# Refining a helical minibinder against a putative Zn-dependent protease

The starting design was a 92-residue minibinder that laid its second and third helices against a mostly helical site on a putative Zn-dependent protease from Pseudomonadota. Every structure and binding outcome described here was computed, and none was measured.

Target sequence, possibly one domain of the protein: MNDDMLDRLRAQTGGVRDGALLRFSIANTLLGLSRYAEAADEFREALRFDPTYSAAWKLLGKALLAANDEPGAAAAWTSGIEAAVRRGDKQAEKEMTVFLRRLPGQ

Starting binder sequence: LKEAQKEAKEFFEEFEEVMKKIPKDEQKELIEYIYIIMHMATDPENLEDNLDEMIKELKKARKEIKDDLKELAKVVDDFIEFLEKLRKKLNQ

The two are predicted to dock like this:
């Protein structure tokens, strides 16, 4: 099921539907399959389309942490907080602040 | 959010029934894209976290629905309205 969905989503990259939500959907699917490095790459693509996409910043950090890249997770959530502040997204700001504080070496 | 999740699931089920009535090859990639968005909305965290982006993309997809697919257009219109009302509630 998820592999078939992934193939369908990837077939639409580069086309008219390529964009932040498509890339997020691919990344989220990869994350559910525990393919963390690939998920992180696609979350970054979503953020290239829309740098203020708070859900993508949040899950980029989670994917990197799951891949044992704590500095990457910290960087992602720091950037996500800055983006959330710029767009007035206080909920996203609070969530990622908590994630950042809970990292070891904080 | 529990009430919103239940409504999103009901819309998704209605969409699935409408989708079955449409010939497989008619606007296949567009309908698959709408399916993906509506399925994502049935997860409360995805619904809350992606609400703005879902509304944007559904409105774009809605414009591409052919005039003869009236049931599909109606379901998508109703779902967009639901999402917009939810967004107003969450921004309070």
């Amino acid at each position: 099921m998820n592999d078939d969905m992934l193939d369908r989503l990837r077939a639409q990259t580069g086309g008219v539907r390529d964009g932040a939500l498509l890339r997020f959907s691919i990344a989220n699917t990869l994350l559910g399959l525990s393919r963390y490095a690939e998920a992180a790459d696609e979350f970054r693509e979503a953020l290239r389309f829309d740098p203020t996409y708070s859900a993508a910043w949040k899950l980029l950090g989670k994917a990197l942490l799951a891949a044992n890249d704590e500095p990457g997770a910290a960087a992602a959530w720091t950037s996500g907080i800055e983006a959330a502040v710029r767009r007035g997204d206080k909920q996203a700001e609070k969530e990622m602040t908590v994630f950042l504080r809970r990292l070891p070496g904080q | 959010l529990k009430e919103a999740q239940k409504e999103a699931k009901e819309f998704f089920e209605e969409f699935e029934e409408v989708m079955k009535k449409i010939p497989k090859d008619e606007q296949k990639e567009l309908i698959e894209y709408i399916y993906i968005i509506m399925h994502m909305a049935t997860d409360p965290e995805n619904l809350e976290d992606n609400l703005d982006e879902m509304i944007k993309e559904l409105k774009k997809a809605r414009k591409e629905i052919k005039d003869d697919l009236k049931e599909l257009a109606k379901v998508v219109d109703d779902f967009i309205e639901f999402l917009e009302k939810l967004r107003k509630k969450l921004n309070q």

On the binder's helix 2, Ile36, Ile37 and Met40 covered a largely nonpolar strip formed by the target's Met5, Leu9, Leu21, Phe24 and Ser25. Binder Tyr33 lay against target Arg17, and binder Glu32 formed a salt bridge with target Arg8. Helix 3 was more polar: its Asn50 hydrogen-bonded to target Tyr53, while its acidic side chains paired with the target's Lys58, Arg87 and Arg17.

Each step mutated the binder that was the running best at the time, beginning with this one.

## The surface around the target's Leu21 and Phe24

Step 1 combined methionine 38 to phenylalanine with methionine 40 to asparagine. Judged against the running best, the variant's predicted hold on the target was looser. Position 38 made no lasting contact in either form. Binder Asn40 hydrogen-bonded to target Ser25 but gave up methionine's packing against target Leu21 and Phe24. That uncovered nonpolar surface was the likelier cost, though neither mutation was tried alone.

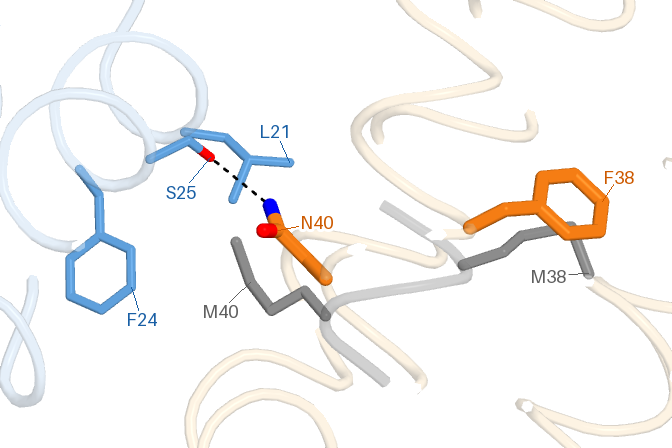
Methionine 40 to asparagine and methionine 38 to phenylalanine, with old side chains gray, new ones orange, and the target's Leu21, Phe24 and Ser25 blue. Throughout, dashed lines are the polar contacts of just the one model drawn; the text follows the consensus of the predictions, so the two can differ.

Step 2 changed tyrosine 33 to leucine, which, per the model, probably impaired recognition of the target. Leucine still touched target Arg17, but the binder lost its backbone hydrogen bond with target Gln12 and its salt bridge with target Arg87. A flat ring may have suited arginine's planar end better than a branched chain did.

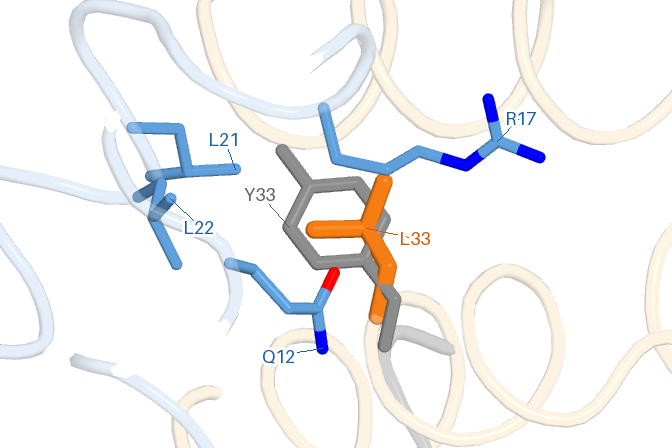
Tyrosine 33 to leucine, with the target's Gln12, Arg17, Leu21 and Leu22.

With asparagine 50 to glutamine in step 3, the binder was predicted to bind less readily. The longer amide kept the contact with target Phe24 and the hydrogen bond to target Tyr53, and also leaned on that tyrosine. These local contacts did not explain the decline, although binder Asp52 lost its salt bridge with target Arg87.

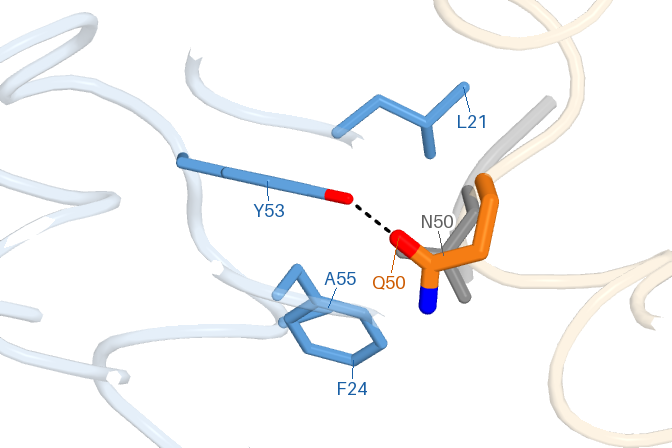
Asparagine 50 to glutamine, beside the target's Phe24 and Tyr53.

Step 4 changed methionine 40 to leucine, and the computed consequence was greatly strengthened binding. Leucine stayed on target Phe24 and exchanged target Leu21 and Ser25 for Asn28. Further along helix 2, the binder's Lys28, Glu29 and Glu32 settled against the target's Arg8, Gln12 and Met5, respectively. Leucine is nonpolar but less flexible than methionine, and may have seated the whole helix better. This variant became the running best.

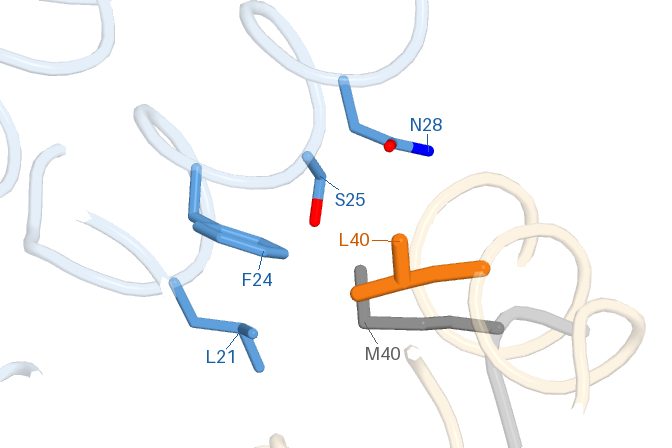
Methionine 40 to leucine, with the target's Leu21, Phe24, Ser25 and Asn28.

## The binding faces of helices 2 and 3

Step 5 changed isoleucine 37 to leucine. If tested, the variant was expected to come out far behind the running best. Both isomers touched target Leu21, but the neighboring binder Ile36 left target Ser25 and Ile26 for Met5. Moving the branch point apparently disturbed the fit next door.

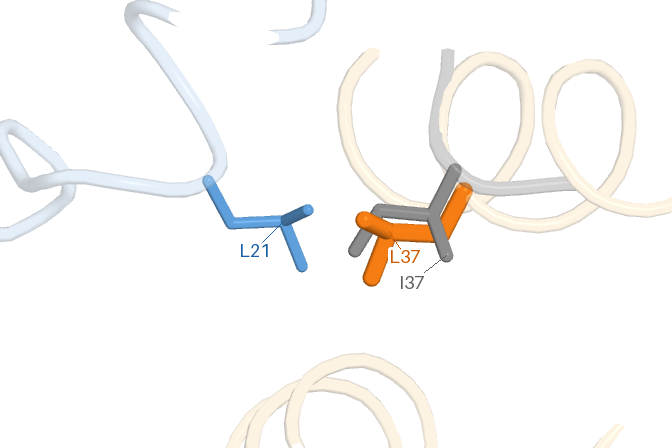
Isoleucine 37 to leucine, beside the target's Leu21.

Step 6 set tyrosine 33 to glutamate, together with aspartate 49 to isoleucine, against the running best, and the predicted advantage went heavily to the running best. The variant could not be placed reliably on the target. Binder Tyr33 had covered target Arg17 and Leu22, while binder Asp49 had touched target Ala55 and paired with Lys58. Losing the ring, the salt bridge or both could have been responsible.

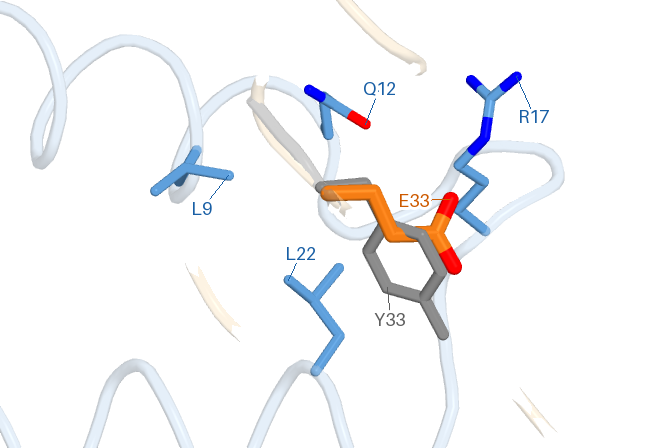
Tyrosine 33 to glutamate, overlaid on the earlier design's pose, with the target's Arg17 and Leu22.

After asparagine 46 to glutamine in step 7, the modelled hold was neither firmer nor looser. The side chain traded a hydrogen bond to target Asn28 for packing against target Phe24, seemingly an even exchange. The mutation was not carried forward.

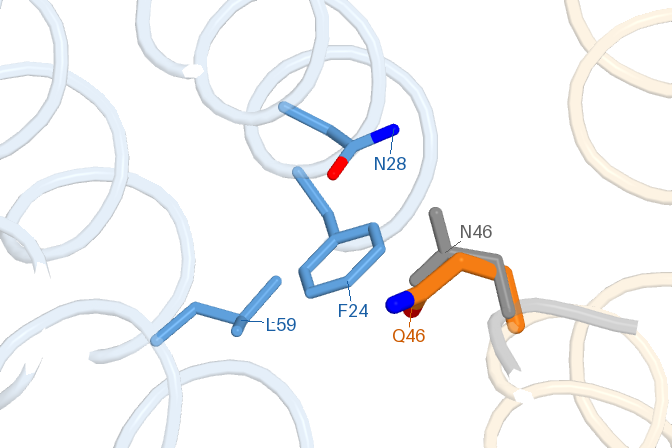
Asparagine 46 to glutamine, with the target's Phe24, Asn28 and Leu59.

Step 8, asparagine 50 to isoleucine, probably impaired recognition severely, according to the model. Isoleucine rested against target Phe24 and Tyr53 but could not hydrogen-bond to the tyrosine as asparagine had. Contacts along helix 2 also shifted. The added nonpolar surface seemed a poor substitute for a polar partner.

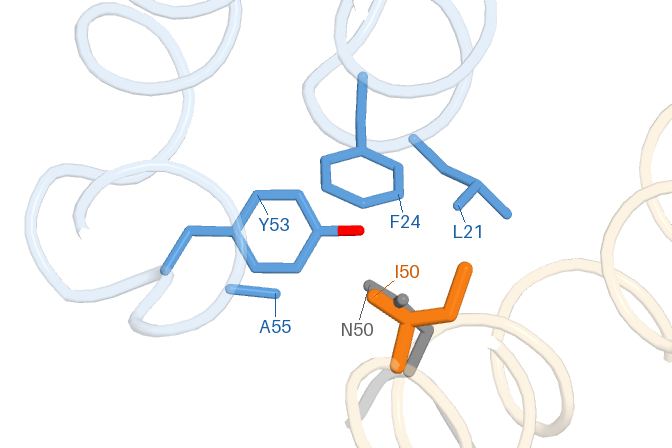
Asparagine 50 to isoleucine, beside the target's Phe24 and Tyr53.

Given isoleucine 36 to valine in step 9, the binder was predicted to bind about as before. Valine, one carbon smaller, retained the target's Met1, Leu9 and Ser25 but no longer reached its Ile26. That contact appeared dispensable, and the running best kept isoleucine.

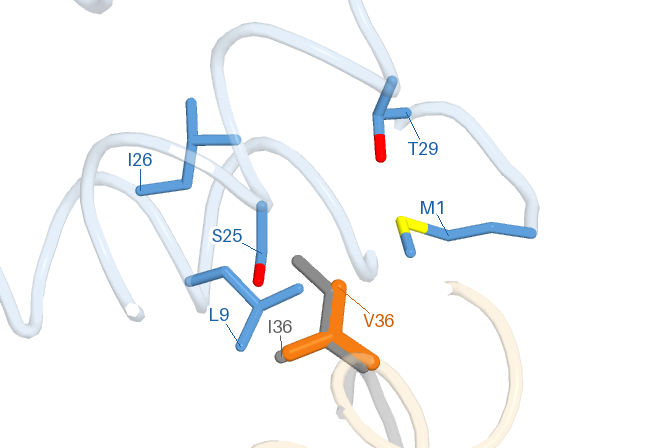
Isoleucine 36 to valine, with the target's Met1, Leu9, Ser25 and Ile26.

Step 10 paired glutamate 29 to glycine with asparagine 46 to isoleucine, and the predicted consequence was weakened binding. Binder Gly29 preserved the backbone hydrogen bond to target Gln12 but had no side chain to lay against it. Binder Ile46 touched target Phe24 in place of bonding to Asn28. Since a similar trade was neutral in step 7, suspicion fell on glycine, which also destabilizes helices, but its effect was not isolated.

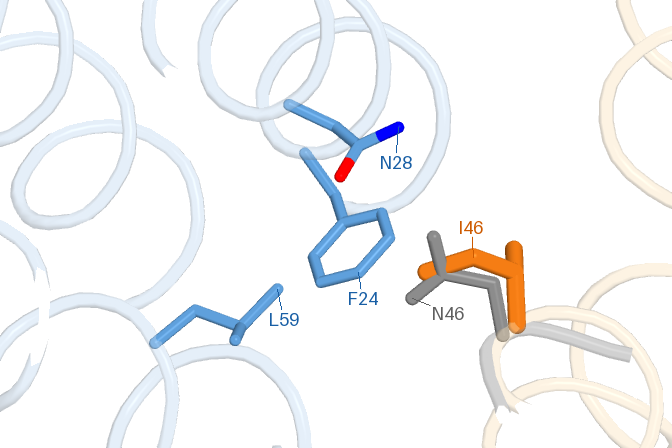
Asparagine 46 to isoleucine, with the target's Phe24, Asn28 and Leu59.

Step 11 changed leucine 40 to isoleucine, a variant expected to trail the running best badly in a test. Isoleucine met target Ser25 instead of Phe24 and Asn28, and binder Ile36 lost target Met1 and Ile26. Branching next to the backbone probably kept it from reaching the phenylalanine ring, which asparagine had also missed.

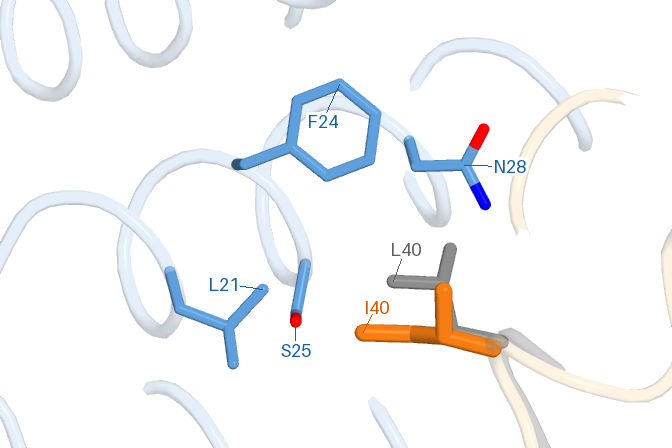
Leucine 40 to isoleucine, with the target's Phe24, Ser25 and Asn28.

Step 12 joined asparagine 50 to isoleucine with glutamate 57 to valine. Compared with the running best, its computed hold was much looser. Binder Ile50 lay against target Leu21 and Phe24 without the hydrogen bond to Tyr53, and binder Val57 only grazed target Leu21, where glutamate had rested. As step 8 showed, the isoleucine alone could account for a large decline.

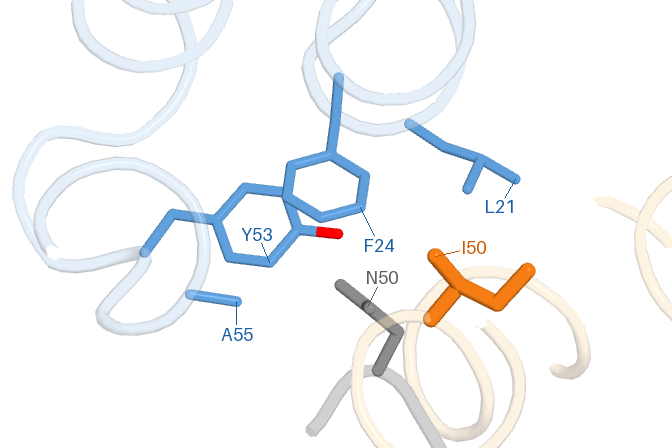
Asparagine 50 to isoleucine, with the target's Leu21, Phe24 and Tyr53.

## Helix 2 and the target's N-terminal region

Step 13 combined tyrosine 33 to phenylalanine with histidine 39 to tyrosine, which, per the model, probably left recognition intact. Binder Phe33 covered target Arg17 and Leu22 as tyrosine had, suggesting that the hydroxyl mattered little. Binder Tyr39 made fuller contact with target Met1, which histidine had only brushed. Neither mutation was kept.

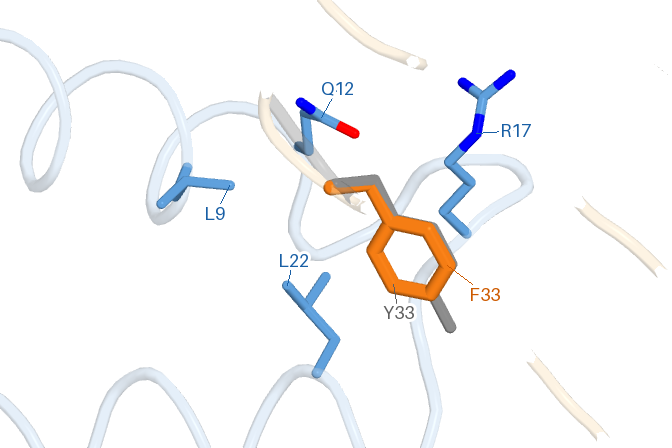
Tyrosine 33 to phenylalanine, beside the target's Arg17 and Leu22.

Carrying histidine 39 to tyrosine alone in step 14, the binder was expected to bind much as before. The closer contact with target Met1 reappeared, but perhaps counted for little because chain ends tend to be mobile. This also implied that phenylalanine had been roughly neutral in step 13. The running best was unchanged.

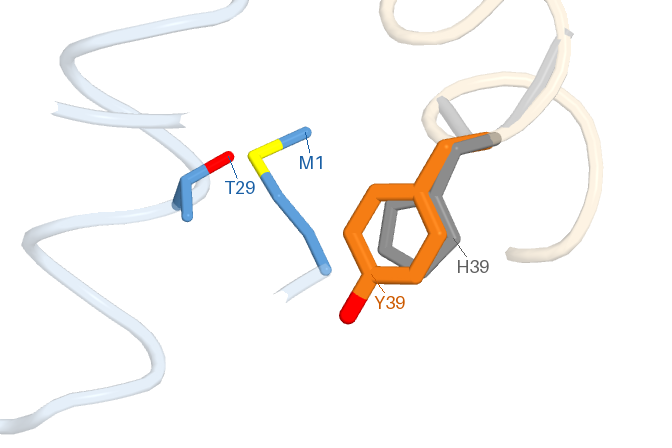
Histidine 39 to tyrosine, with the target's Met1 and Thr29.

Step 15 changed tyrosine 33 to tryptophan, and the modelled result was weakened binding. The larger ring kept target Arg17 and Leu22 and reached Leu21 too, but the binder's Lys28 and Glu29 stopped packing against target Arg8 and Gln12. Its bulk may have nudged that end of the helix away.

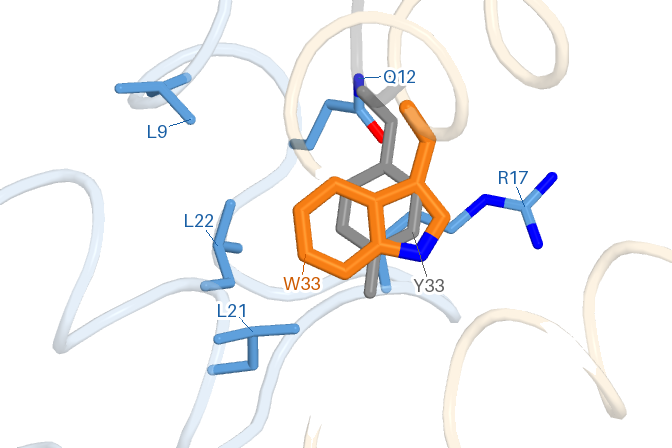
Tyrosine 33 to tryptophan, with the target's Arg17, Leu21 and Leu22.

## The polar flanks and the strip between them

Step 16 combined asparagine 50 to glutamine with glutamate 57 to valine. If tested, this variant was expected to come out ahead of the running best, and it took that place. Binder Gln50 left target Phe24, lay against Leu21 and Tyr53, and hydrogen-bonded to target Asp50 instead of Tyr53. Binder Asn46 took over bonding to that tyrosine, and binder Leu40 gained target Leu21, which binder Val57 scarcely reached.

Glutamine had fared worse in step 3, when the binder still had Met40 and Glu57, and valine was never tried alone. The gain therefore belonged to the pair in this setting, plausibly through the rearranged hydrogen bonds.

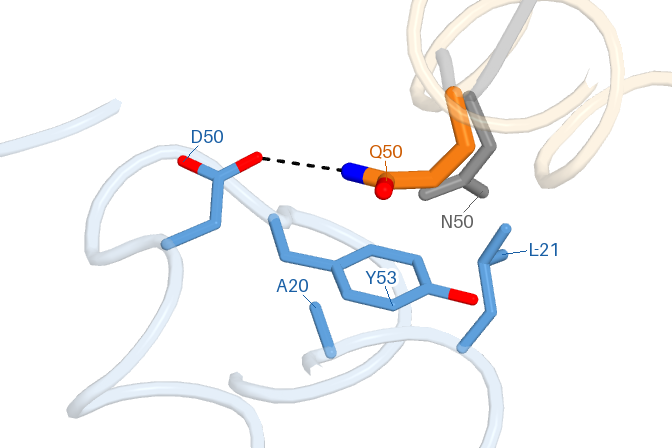
Asparagine 50 to glutamine, with the old binder overlaid on the new pose, beside the target's Leu21, Asp50 and Tyr53.

Step 17 matched glutamate 45 to arginine against the running best, which held a large predicted advantage. Binder Glu45 had touched target Ala55 and formed a salt bridge with Lys58, despite the target's nearby Glu95. No dependable bound arrangement emerged for the variant, but putting a positive charge by the lysine probably turned attraction into repulsion.

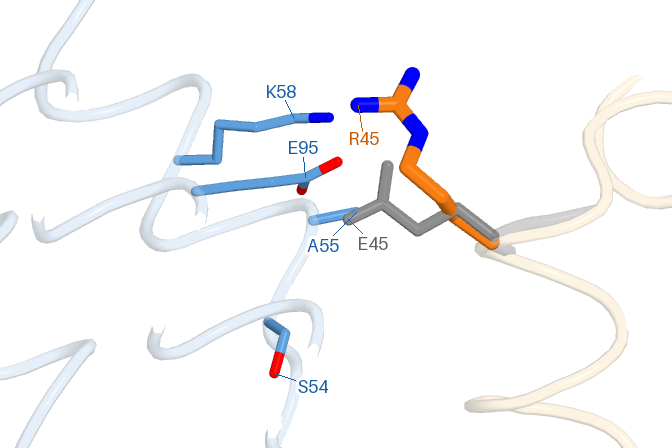
Glutamate 45 to arginine, overlaid on the earlier design's pose, with the target's Ala55, Lys58 and Glu95.

After glutamate 32 to histidine in step 18, the predicted hold was far looser than the running best's. Glutamate had touched target Met5 and formed a salt bridge with Arg8, whereas histidine merely rested against the arginine. Being mostly uncharged at neutral pH, it presumably could not replace the ionic attraction.

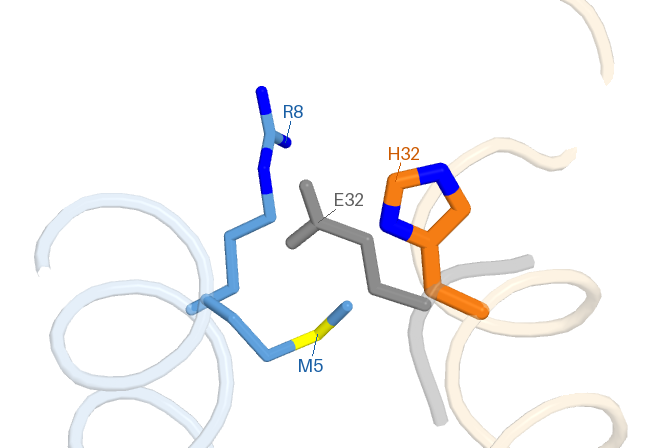
Glutamate 32 to histidine, with the target's Met5 and Arg8.

Step 19 revisited isoleucine 36 to valine, which, per the model, probably enhanced recognition. Valine kept target Leu9 and Ser25 and released Leu22, while binder Asp49 lost its contact with target Tyr53 and its hydrogen bond to the backbone of target Ala55. These losses did not explain the gain. The same mutation had been neutral in step 9, so the smaller side chain may have suited the fit established in step 16. It was carried forward.

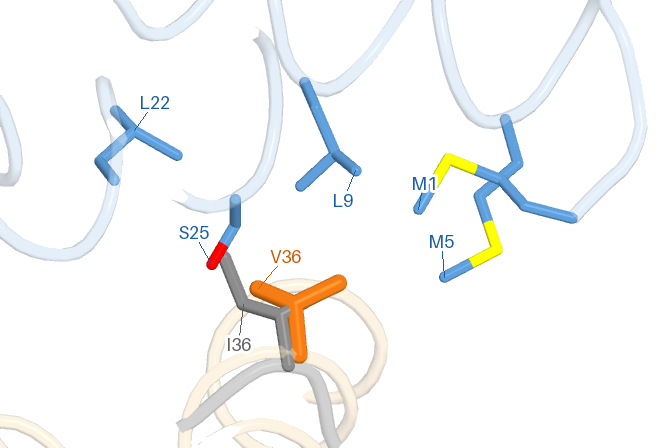
Isoleucine 36 to valine, with the target's Leu9, Leu22 and Ser25.

## The interface as a whole

The best design overall carried isoleucine 36 to valine, methionine 40 to leucine, asparagine 50 to glutamine and glutamate 57 to valine. It was predicted to bind far better than the start, with a confidently modelled interface.

Final binder sequence: LKEAQKEAKEFFEEFEEVMKKIPKDEQKELIEYIYVIMHLATDPENLEDQLDEMIKVLKKARKEIKDDLKELAKVVDDFIEFLEKLRKKLNQ

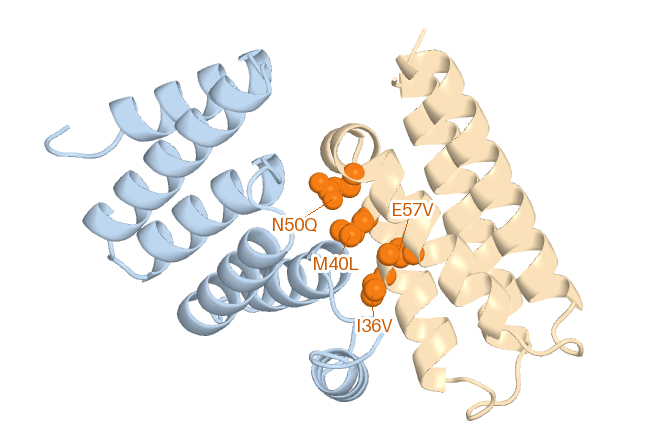
The final complex, with the target pale blue, the binder pale orange and the side chains that differ from the start as orange spheres.

The predictions favored a precisely shaped nonpolar center on the binder: leucine at 40 over target Phe24, isoleucine at 37 on target Leu21 and, in the final setting, valine at 36 against target Leu9 and Ser25. At binder position 33, they favored a tyrosine or phenylalanine ring over target Arg17 and Leu22, with leucine and tryptophan both doing worse.

Around that center, they favored acids at binder positions 32 and 45, facing target Arg8 and Lys58. Binder position 50 called for a hydrogen-bonding amide, best as a glutamine reaching target Asp50 when accompanied by the binder's Leu40 and Val57. Tyrosine at binder position 39 and glutamine at 46 were tolerated without benefit.

The predictions argued against removing or reversing those acidic charges, putting isoleucine in place of the amide, and treating leucine and isoleucine as interchangeable at binder positions 37 and 40. Extra contact alone was a poor guide to predicted binding, and a mutation's value could change once other parts of the interface had changed.